# Fitting a helical minibinder to an aromatic, charged oxidoreductase surface

The site on this oxidoreductase mixes exposed aromatic rings with charged side chains. A binder has to cover the rings, which gain from being shielded from water, without leaving the neighboring charges buried and unpaired.

Target sequence: MLPEQTPPRPLIKNGRQVEDQWLRHDEDAAPAQGYAIVRLDVWLAAERRDSLAPWLPSDTELDTETIAALREAPLVAIDFPKFTDGRGYSIARVLRERHGFTGEIRAVGDVLIDQLVYMKRCGFDAWSMREDQIVEDALNAFNAFSRHYQVSIDNPEPMFRRRQREARERQPEAALA

Starting minibinder, 73 residues: GSRIARLLKELIKDIADETFDRFFDAFEERVGELSEEEVEELLRLVEKEASKEFRQVLKWYIRFMAREARANQ

Structure prediction before any mutation:
Amino acid sequence: MLPEQTPPRPLIKNGRQVEDQWLRHDEDAAPAQGYAIVRLDVWLAAERRDSLAPWLPSDTELDTETIAALREAPLVAIDFPKFTDGRGYSIARVLRERHGFTGEIRAVGDVLIDQLVYMKRCGFDAWSMREDQIVEDALNAFNAFSRHYQVSIDNPEPMFRRRQREARERQPEAALA
Amino acid sequence: GSRIARLLKELIKDIADETFDRFFDAFEERVGELSEEEVEELLRLVEKEASKEFRQVLKWYIRFMAREARANQ
């Protein structure tokens, strides 16, 4: 069976594993039809962009023309050639913080559980995990860190009221750093 | 060790069952000021004190940020 020879990569979005509707298509031309993730240079040259998404190598330079085009992208996939490569995080931060990109930013390539929390802090909101990563472990790690920023699900008090009460009760804290 | 390294060690102990907000902010801001010995001491503390579900993430994060800071010097 074809899926056994190219096992599907787990895709995580919105706090859960989801089906990946996008085919990675690494050719010099975009496919004639269907939803595909293609190299950035192929995407920039494509006539149809509503069903194609750009794959950005980690050394992508975001000039003004490229950024303007990326606003049309259904998602932006940023490659991590090795989990120790740090360049993709900067691309995501520039897109979110400097240019206000609101679409999906997807991490692809050498993506491990280890990186998820930092990637989220940089602006990633979708993760195409390396196939040897156990999705349940990734979700548990991700959700544990997320819970530390939110009110406990067992707390009946609304978040804003709890924070107002805690702020009034808090002693002035010594500055850290 | 520096006063900042001491504060980071104390924050790591809180992380075992508490929030990570101050650790992430402090470490990202100040990692370039830590010596290699201080980074290794933080990694040992994470291995010893962090719960299993946080350990993998924190060890990667500390190593990655320390490497990036040295590469930028």

All structures and binding changes described here are predicted for each variant, not measured.

At the start, the binder's helix 2 sets Phe20 and Phe24 against target Phe145 and pairs Asp25 with target Arg121. Helix 4 gathers Trp60, Tyr61, Phe64 and Met65 around target Tyr118. Each step makes one swap in the parent, meaning the best design so far, and is compared with it.

## Step 1: Gln56Lys

The calculation is indifferent to Gln56Lys, and the parent keeps glutamine. On helix 4, Gln56 hydrogen-bonds to target Asp114. Lysine stays against that aspartate but loses the hydrogen bond and forms no salt bridge, despite its complementary charge. Binder Arg67 gains a hydrogen bond to the backbone of target Thr84, which may offset the loss.

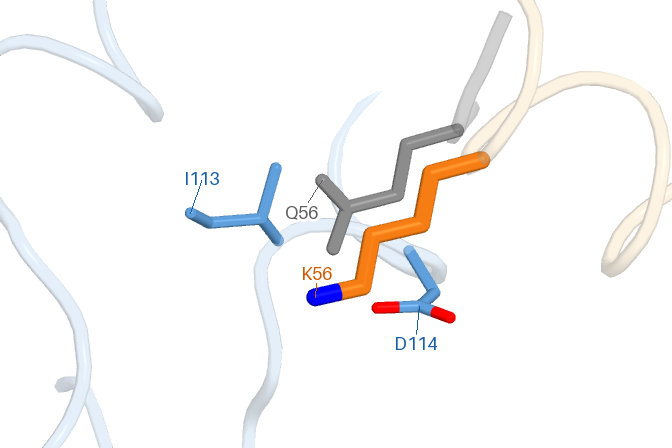
Gln56Lys beside target Ile113 and Asp114, with the old side chain in gray, the new one in orange and target residues in blue. Throughout, dashed lines are the polar contacts of just the one model drawn; the text counts only contacts that most of the models share.

## Step 2: Trp60Arg

Trp60Arg is disfavored by the calculation and is dropped. In the parent, this helix 4 tryptophan lies among target Phe83, Tyr89, Asp114, Gln115 and Tyr118. The variant cannot be placed reliably, so its contacts are unknown. A flexible, charged side chain is probably a poor substitute for a broad ring in such aromatic surroundings.

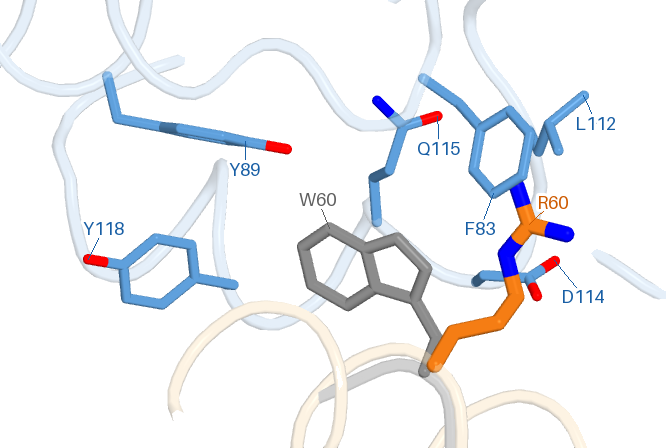
Trp60Arg laid onto the parent's pose, among target residues including Phe83, Tyr89, Asp114 and Tyr118.

## Step 3: Phe20Ile

With Phe20Ile the prediction is essentially unchanged, so phenylalanine stays. From helix 2, the ring reaches target Phe145 and His148, whereas the shorter isoleucine meets only Phe145. This suggests that the position does not need an aromatic ring, and that its contact with His148 adds little in this pose.

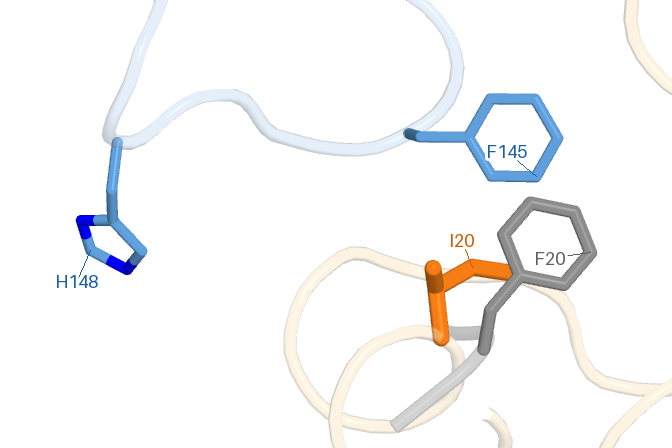
Phe20Ile with target Phe145 and His148.

## Step 4: Glu18Asp

The calculation favors Glu18Asp, and this variant becomes the parent. Glu18, on helix 2, only grazes target His148, and the shorter aspartate has no lasting contact with the target. The gains appear elsewhere: binder Asp14 forms a salt bridge with target Arg147, binder Phe20 reaches target Val117, and binder Glu53 meets target Ala141. The benefit therefore seems indirect, perhaps a small adjustment in how the helices settle.

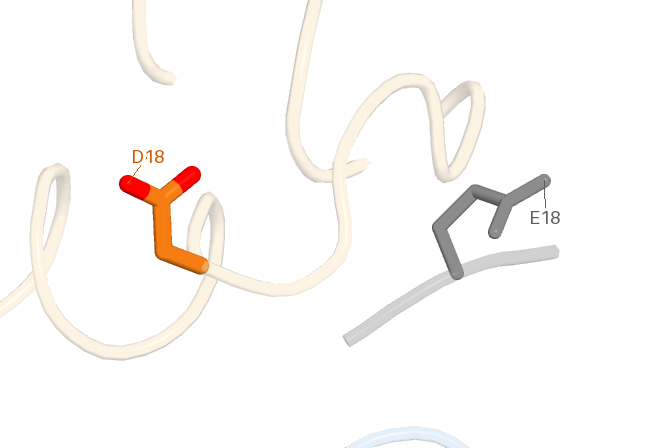
Glu18Asp with the earlier binder laid onto the new pose and no target residue near enough to draw.

## Step 5: Asp17Leu

Asp17Leu is strongly disfavored, and aspartate is retained. In the parent, this residue near the beginning of helix 2 merely brushes target His148, while the leucine variant has no dependable placement. So faint a contact does not explain so large a loss. The aspartate may matter more for the binder's local shape than for what it touches.

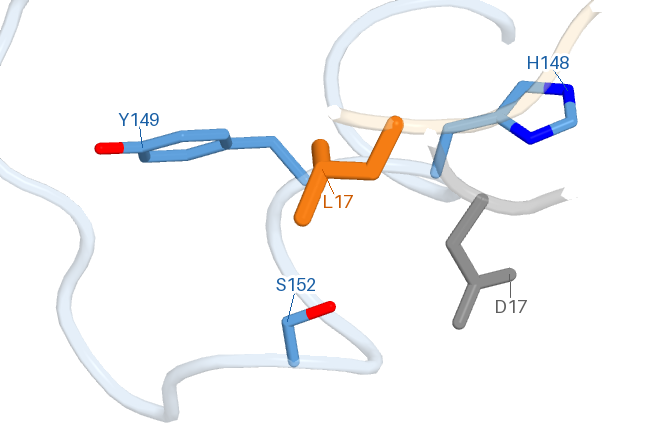
Asp17Leu near target His148, Tyr149 and Ser152.

## Step 6: Glu68Leu

Glu68Leu is favored by the calculation and carried forward. The helix 4 glutamate hardly reaches target Gly86, but leucine rests against target Thr84, Tyr89 and Tyr118. A nonpolar side chain can plausibly cover these tyrosines without the cost of taking a charge out of water.

The binder also shifts on the target. Its Glu28 now meets target Tyr118 and Arg121, and its Glu53 replaces its Asp14 as the partner of target Arg147. Binder Phe20 loses touch with target Val117 and Phe145.

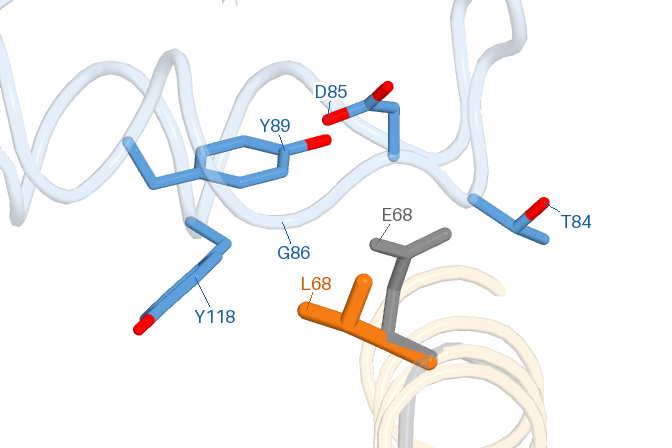
Glu68Leu with target Thr84, Gly86, Tyr89 and Tyr118, the earlier binder laid onto the new pose.

## Step 7: Asp21Glu

Asp21Glu comes out level with the parent and is not adopted. In the shifted pose, Asp21 on helix 2 forms salt bridges with target Arg121 and Arg162. Glutamate keeps only the link to Arg121. An acid of either length appears to serve at this spot on the target's basic patch.

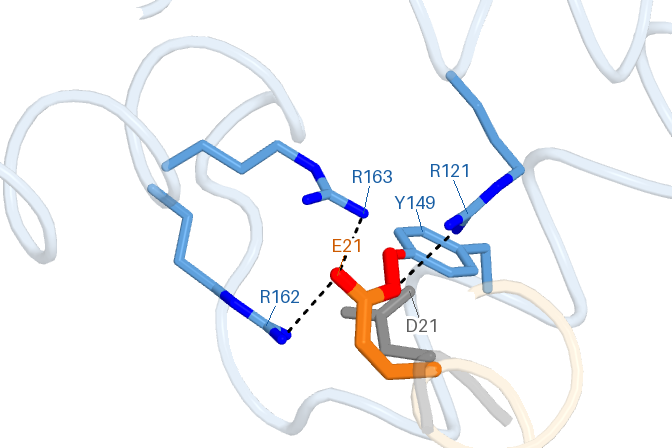
Asp21Glu among target Arg121, Tyr149, Arg162 and Arg163.

## Step 8: Trp60Arg

Made in the current parent, Trp60Arg is neither favored nor disfavored, and tryptophan stays. Trp60 now lies against target Ile113, Asp114 and Ala141, away from the aromatic cluster it occupies in step 2. Arginine preserves the Ile113 contact and forms a salt bridge with Asp114. The changed surroundings probably explain why the same swap has a different outcome here.

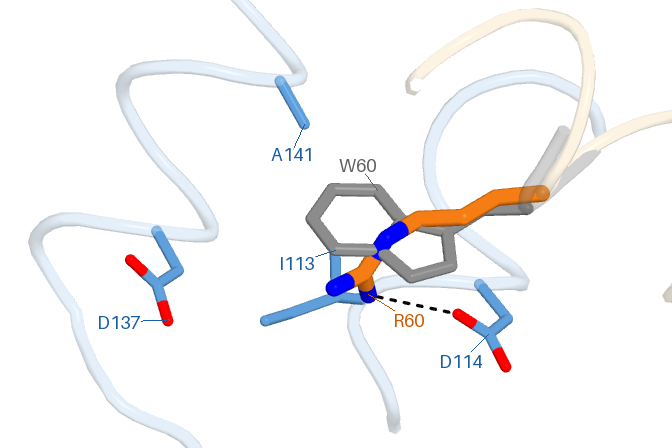
Trp60Arg with target Ile113, Asp114, Asp137 and Ala141.

## Step 9: Met65Phe

The calculation strongly disfavors Met65Phe, leaving the parent unchanged. Methionine on helix 4 leans against target Tyr118, and no trustworthy arrangement emerges with phenylalanine. Both side chains are hydrophobic, so shape is the likelier problem: a rigid ring may not fit where a slender, flexible chain does.

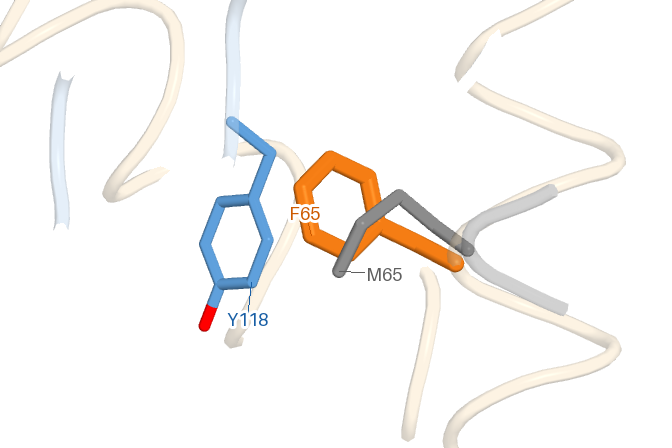
Met65Phe beside target Tyr118.

## Step 10: Phe20Met

Phe20Met is favored, and the variant takes over as parent. Since the shift in pose, Phe20 contacts only target His148. Methionine instead lies against target Phe145 and Tyr149, while binder Ile15, in a loop, picks up His148. The flexible chain seems able to follow an aromatic surface that the stiffer ring no longer reaches.

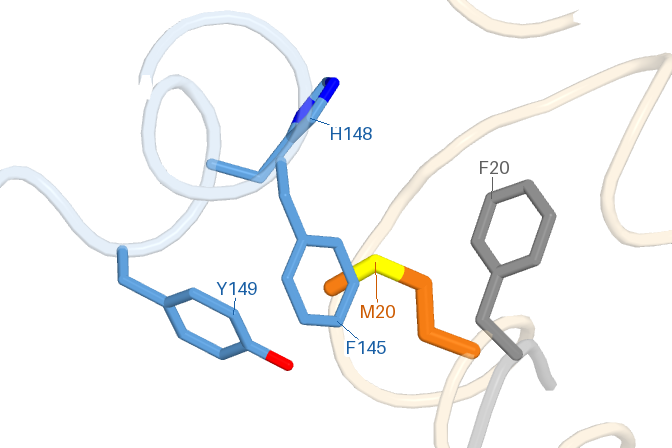
Phe20Met with target Phe145, His148 and Tyr149.

## Step 11: Asp17Val

Asp17Val is heavily disfavored by the calculation and is discarded. In this parent, Asp17 rests against target Tyr149 and forms a salt bridge with target Arg162. Valine only skims target His148 and Tyr149. Other binder contacts also lapse: Ile15 with target His148, Asp21 with target Arg163, and the close packing of Glu28 against target Arg121. A branched, nonpolar residue here may disturb the seating of helix 2.

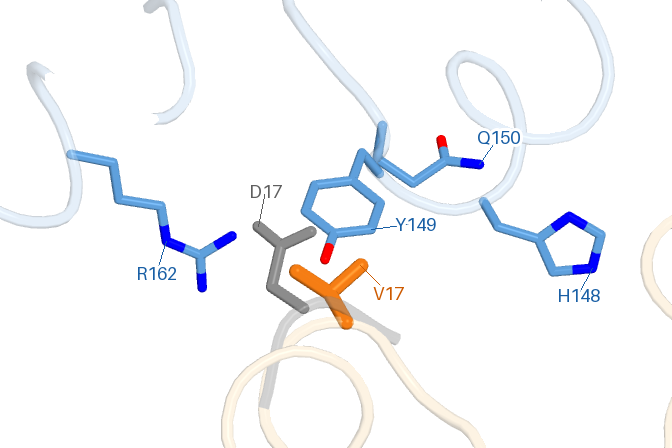
Asp17Val near target His148, Tyr149, Gln150 and Arg162.

## Step 12: Asp17Gly

Asp17Gly makes no appreciable difference to the calculation, so the parent stands. Glycine gives up the side-chain contacts with target Tyr149 and Arg162, but its backbone hydrogen-bonds to that of target His148. Binder Asp21 also gains a hydrogen bond to target Tyr149. The salt bridge from position 17 thus looks replaceable, and lost charge alone is unlikely to explain the leucine and valine results.

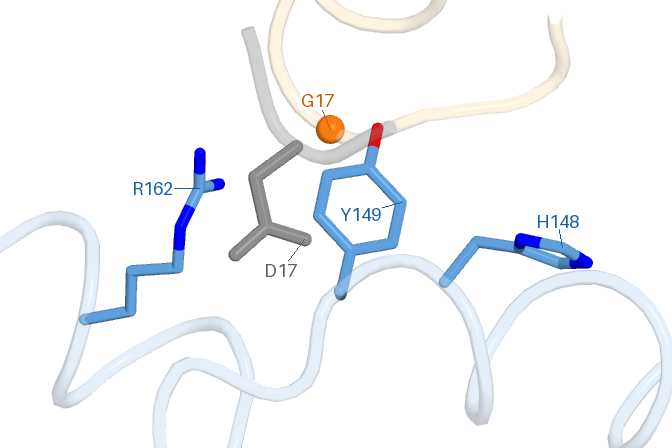
Asp17Gly with target His148, Tyr149 and Arg162.

## Step 13: Leu68Lys

Leu68Lys is disfavored by a wide margin, and leucine remains. Lysine still lies along target Tyr89 and Tyr118 but loses target Thr84. Binder Asn72 loses its hydrogen bond to the Thr84 backbone, and binder Glu28 its salt bridge with target Arg93. New hydrogen bonds from binder Asp17 to target Gln150 evidently do not compensate. Together with step 6, this suggests that position 68 suits a nonpolar residue better than a charge of either sign.

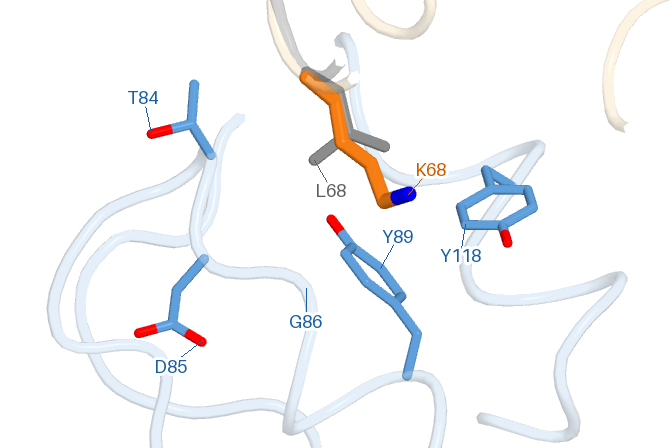
Leu68Lys with target Thr84, Gly86, Tyr89 and Tyr118.

## Step 14: Trp60His

The calculation disfavors Trp60His, which is not kept. Tryptophan covers target Ile113 and Asp114, while the smaller histidine makes only glancing contact with Asp114. Since arginine holds on to both residues in step 8, reach seems to matter more than aromatic character in the shifted pose.

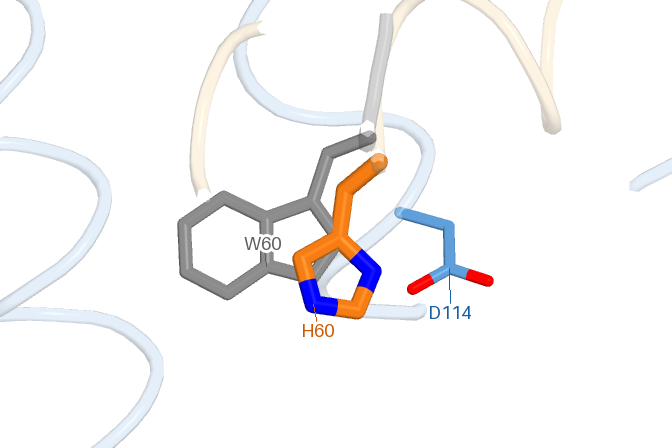
Trp60His beside target Asp114, with the earlier binder laid onto the new pose.

## Step 15: Phe24Leu

For Phe24Leu the calculation is strongly unfavorable, and the parent keeps its ring. Both side chains contact target Arg121 and Phe145 from helix 2, so the contacts do not account for the loss. One possibility is that a flat aromatic face interacts with the arginine and the target's ring in ways that leucine cannot match.

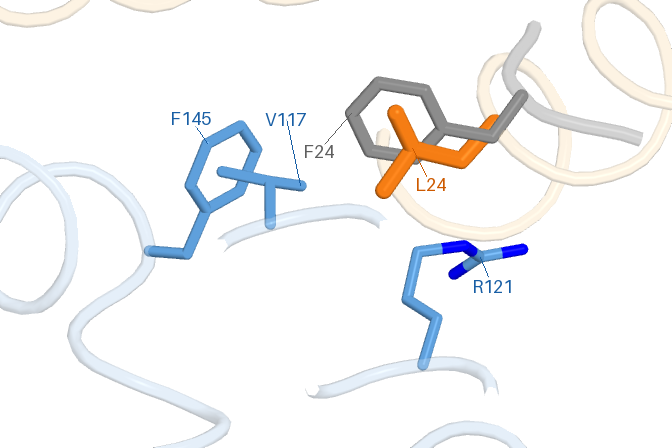
Phe24Leu among target Val117, Arg121 and Phe145.

## Step 16: Asp25Glu

Asp25Glu is disfavored and set aside. Aspartate on helix 2 forms salt bridges with target Arg121 and Arg163, whereas glutamate scarcely meets Arg121. Binder Ile15, Asp17 and Met20 also lose their packing against target His148, Tyr149 and Phe145, respectively, although binder Arg67 gains contact with target Thr84. The charge is the same, so the extra methylene probably upsets the spacing between helix and target.

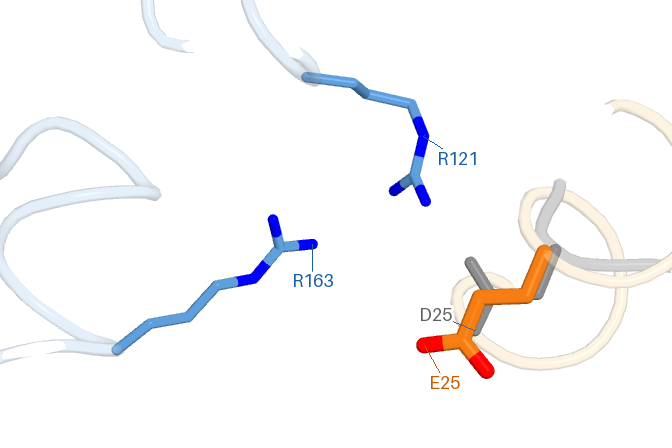
Asp25Glu with target Arg121 and Arg163.

## Step 17: Asp17Glu

The calculation sharply disfavors Asp17Glu, so aspartate stays. Glutamate loses target Tyr149 and Arg162 and finds no stable partner. As with valine, binder Ile15 leaves target His148 and binder Asp21 leaves target Arg163, and a new contact between binder Phe24 and target Val117 does not make up for it. Aspartate and glycine are both compact and accommodate unusual backbone shapes near the start of a helix, which may be what separates them from leucine, valine and glutamate.

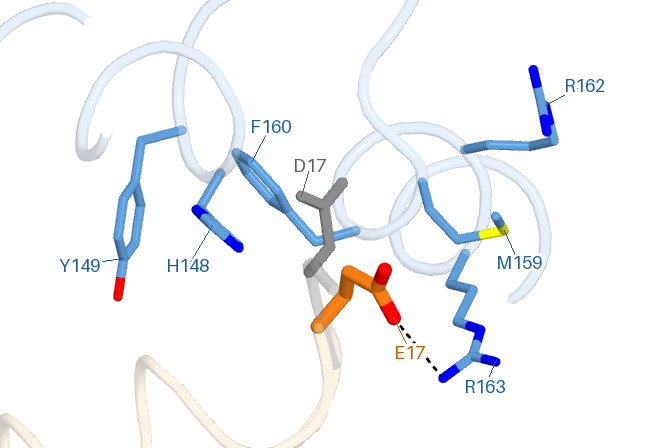
Asp17Glu near target residues including His148, Tyr149, Arg162 and Arg163.

## The design with Glu18Asp, Phe20Met and Glu68Leu

The best design of the series is the variant from step 10, which the calculation strongly favors over the start. It carries Glu18Asp, Phe20Met and Glu68Leu, and its interface is predicted with confidence.

Final sequence: GSRIARLLKELIKDIADDTMDRFFDAFEERVGELSEEEVEELLRLVEKEASKEFRQVLKWYIRFMARLARANQ

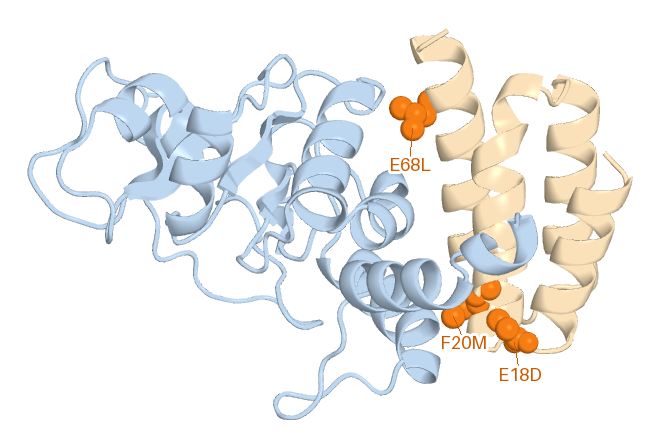
The whole complex, with the target in pale blue, the binder in pale orange and the side chains from Glu18Asp, Phe20Met and Glu68Leu as orange spheres.

## What the predictions favor at this site

The predictions favor nonpolar cover for the target's aromatic patches. Around target Tyr89 and Tyr118, this comes from binder Tyr61, Phe64, Met65 and Leu68, with Phe64 touching the residues that Trp60 touches at the start. Around target Phe145 and Tyr149, it comes from binder Met20, Phe24 and Phe54. The roles of Phe54, Tyr61 and Phe64 rest on modelled contacts alone, since none is swapped. Where shapes are compared, the preference is for flexible methionine at binder positions 20 and 65, an aromatic ring at 24 and leucine at 68. Position 60 appears to need a long side chain that reaches target Ile113 and Asp114.

The predictions also favor acids along helix 2, where binder Asp17, Asp21, Asp25 and Glu28 face the basic patch of target Arg93, Arg121, Arg162 and Arg163. Position 21 accepts either acid, 25 prefers aspartate, and 17 tolerates aspartate or glycine. Aspartate is also preferred at 18, apparently indirectly.

The changes to avoid are a charge at binder position 68, a bulky ring at 65, smaller side chains at 24 or 60, a longer acid at 25, and longer or branched nonpolar residues at 17. These preferences belong to a particular pose, so they are worth checking again whenever the binder moves.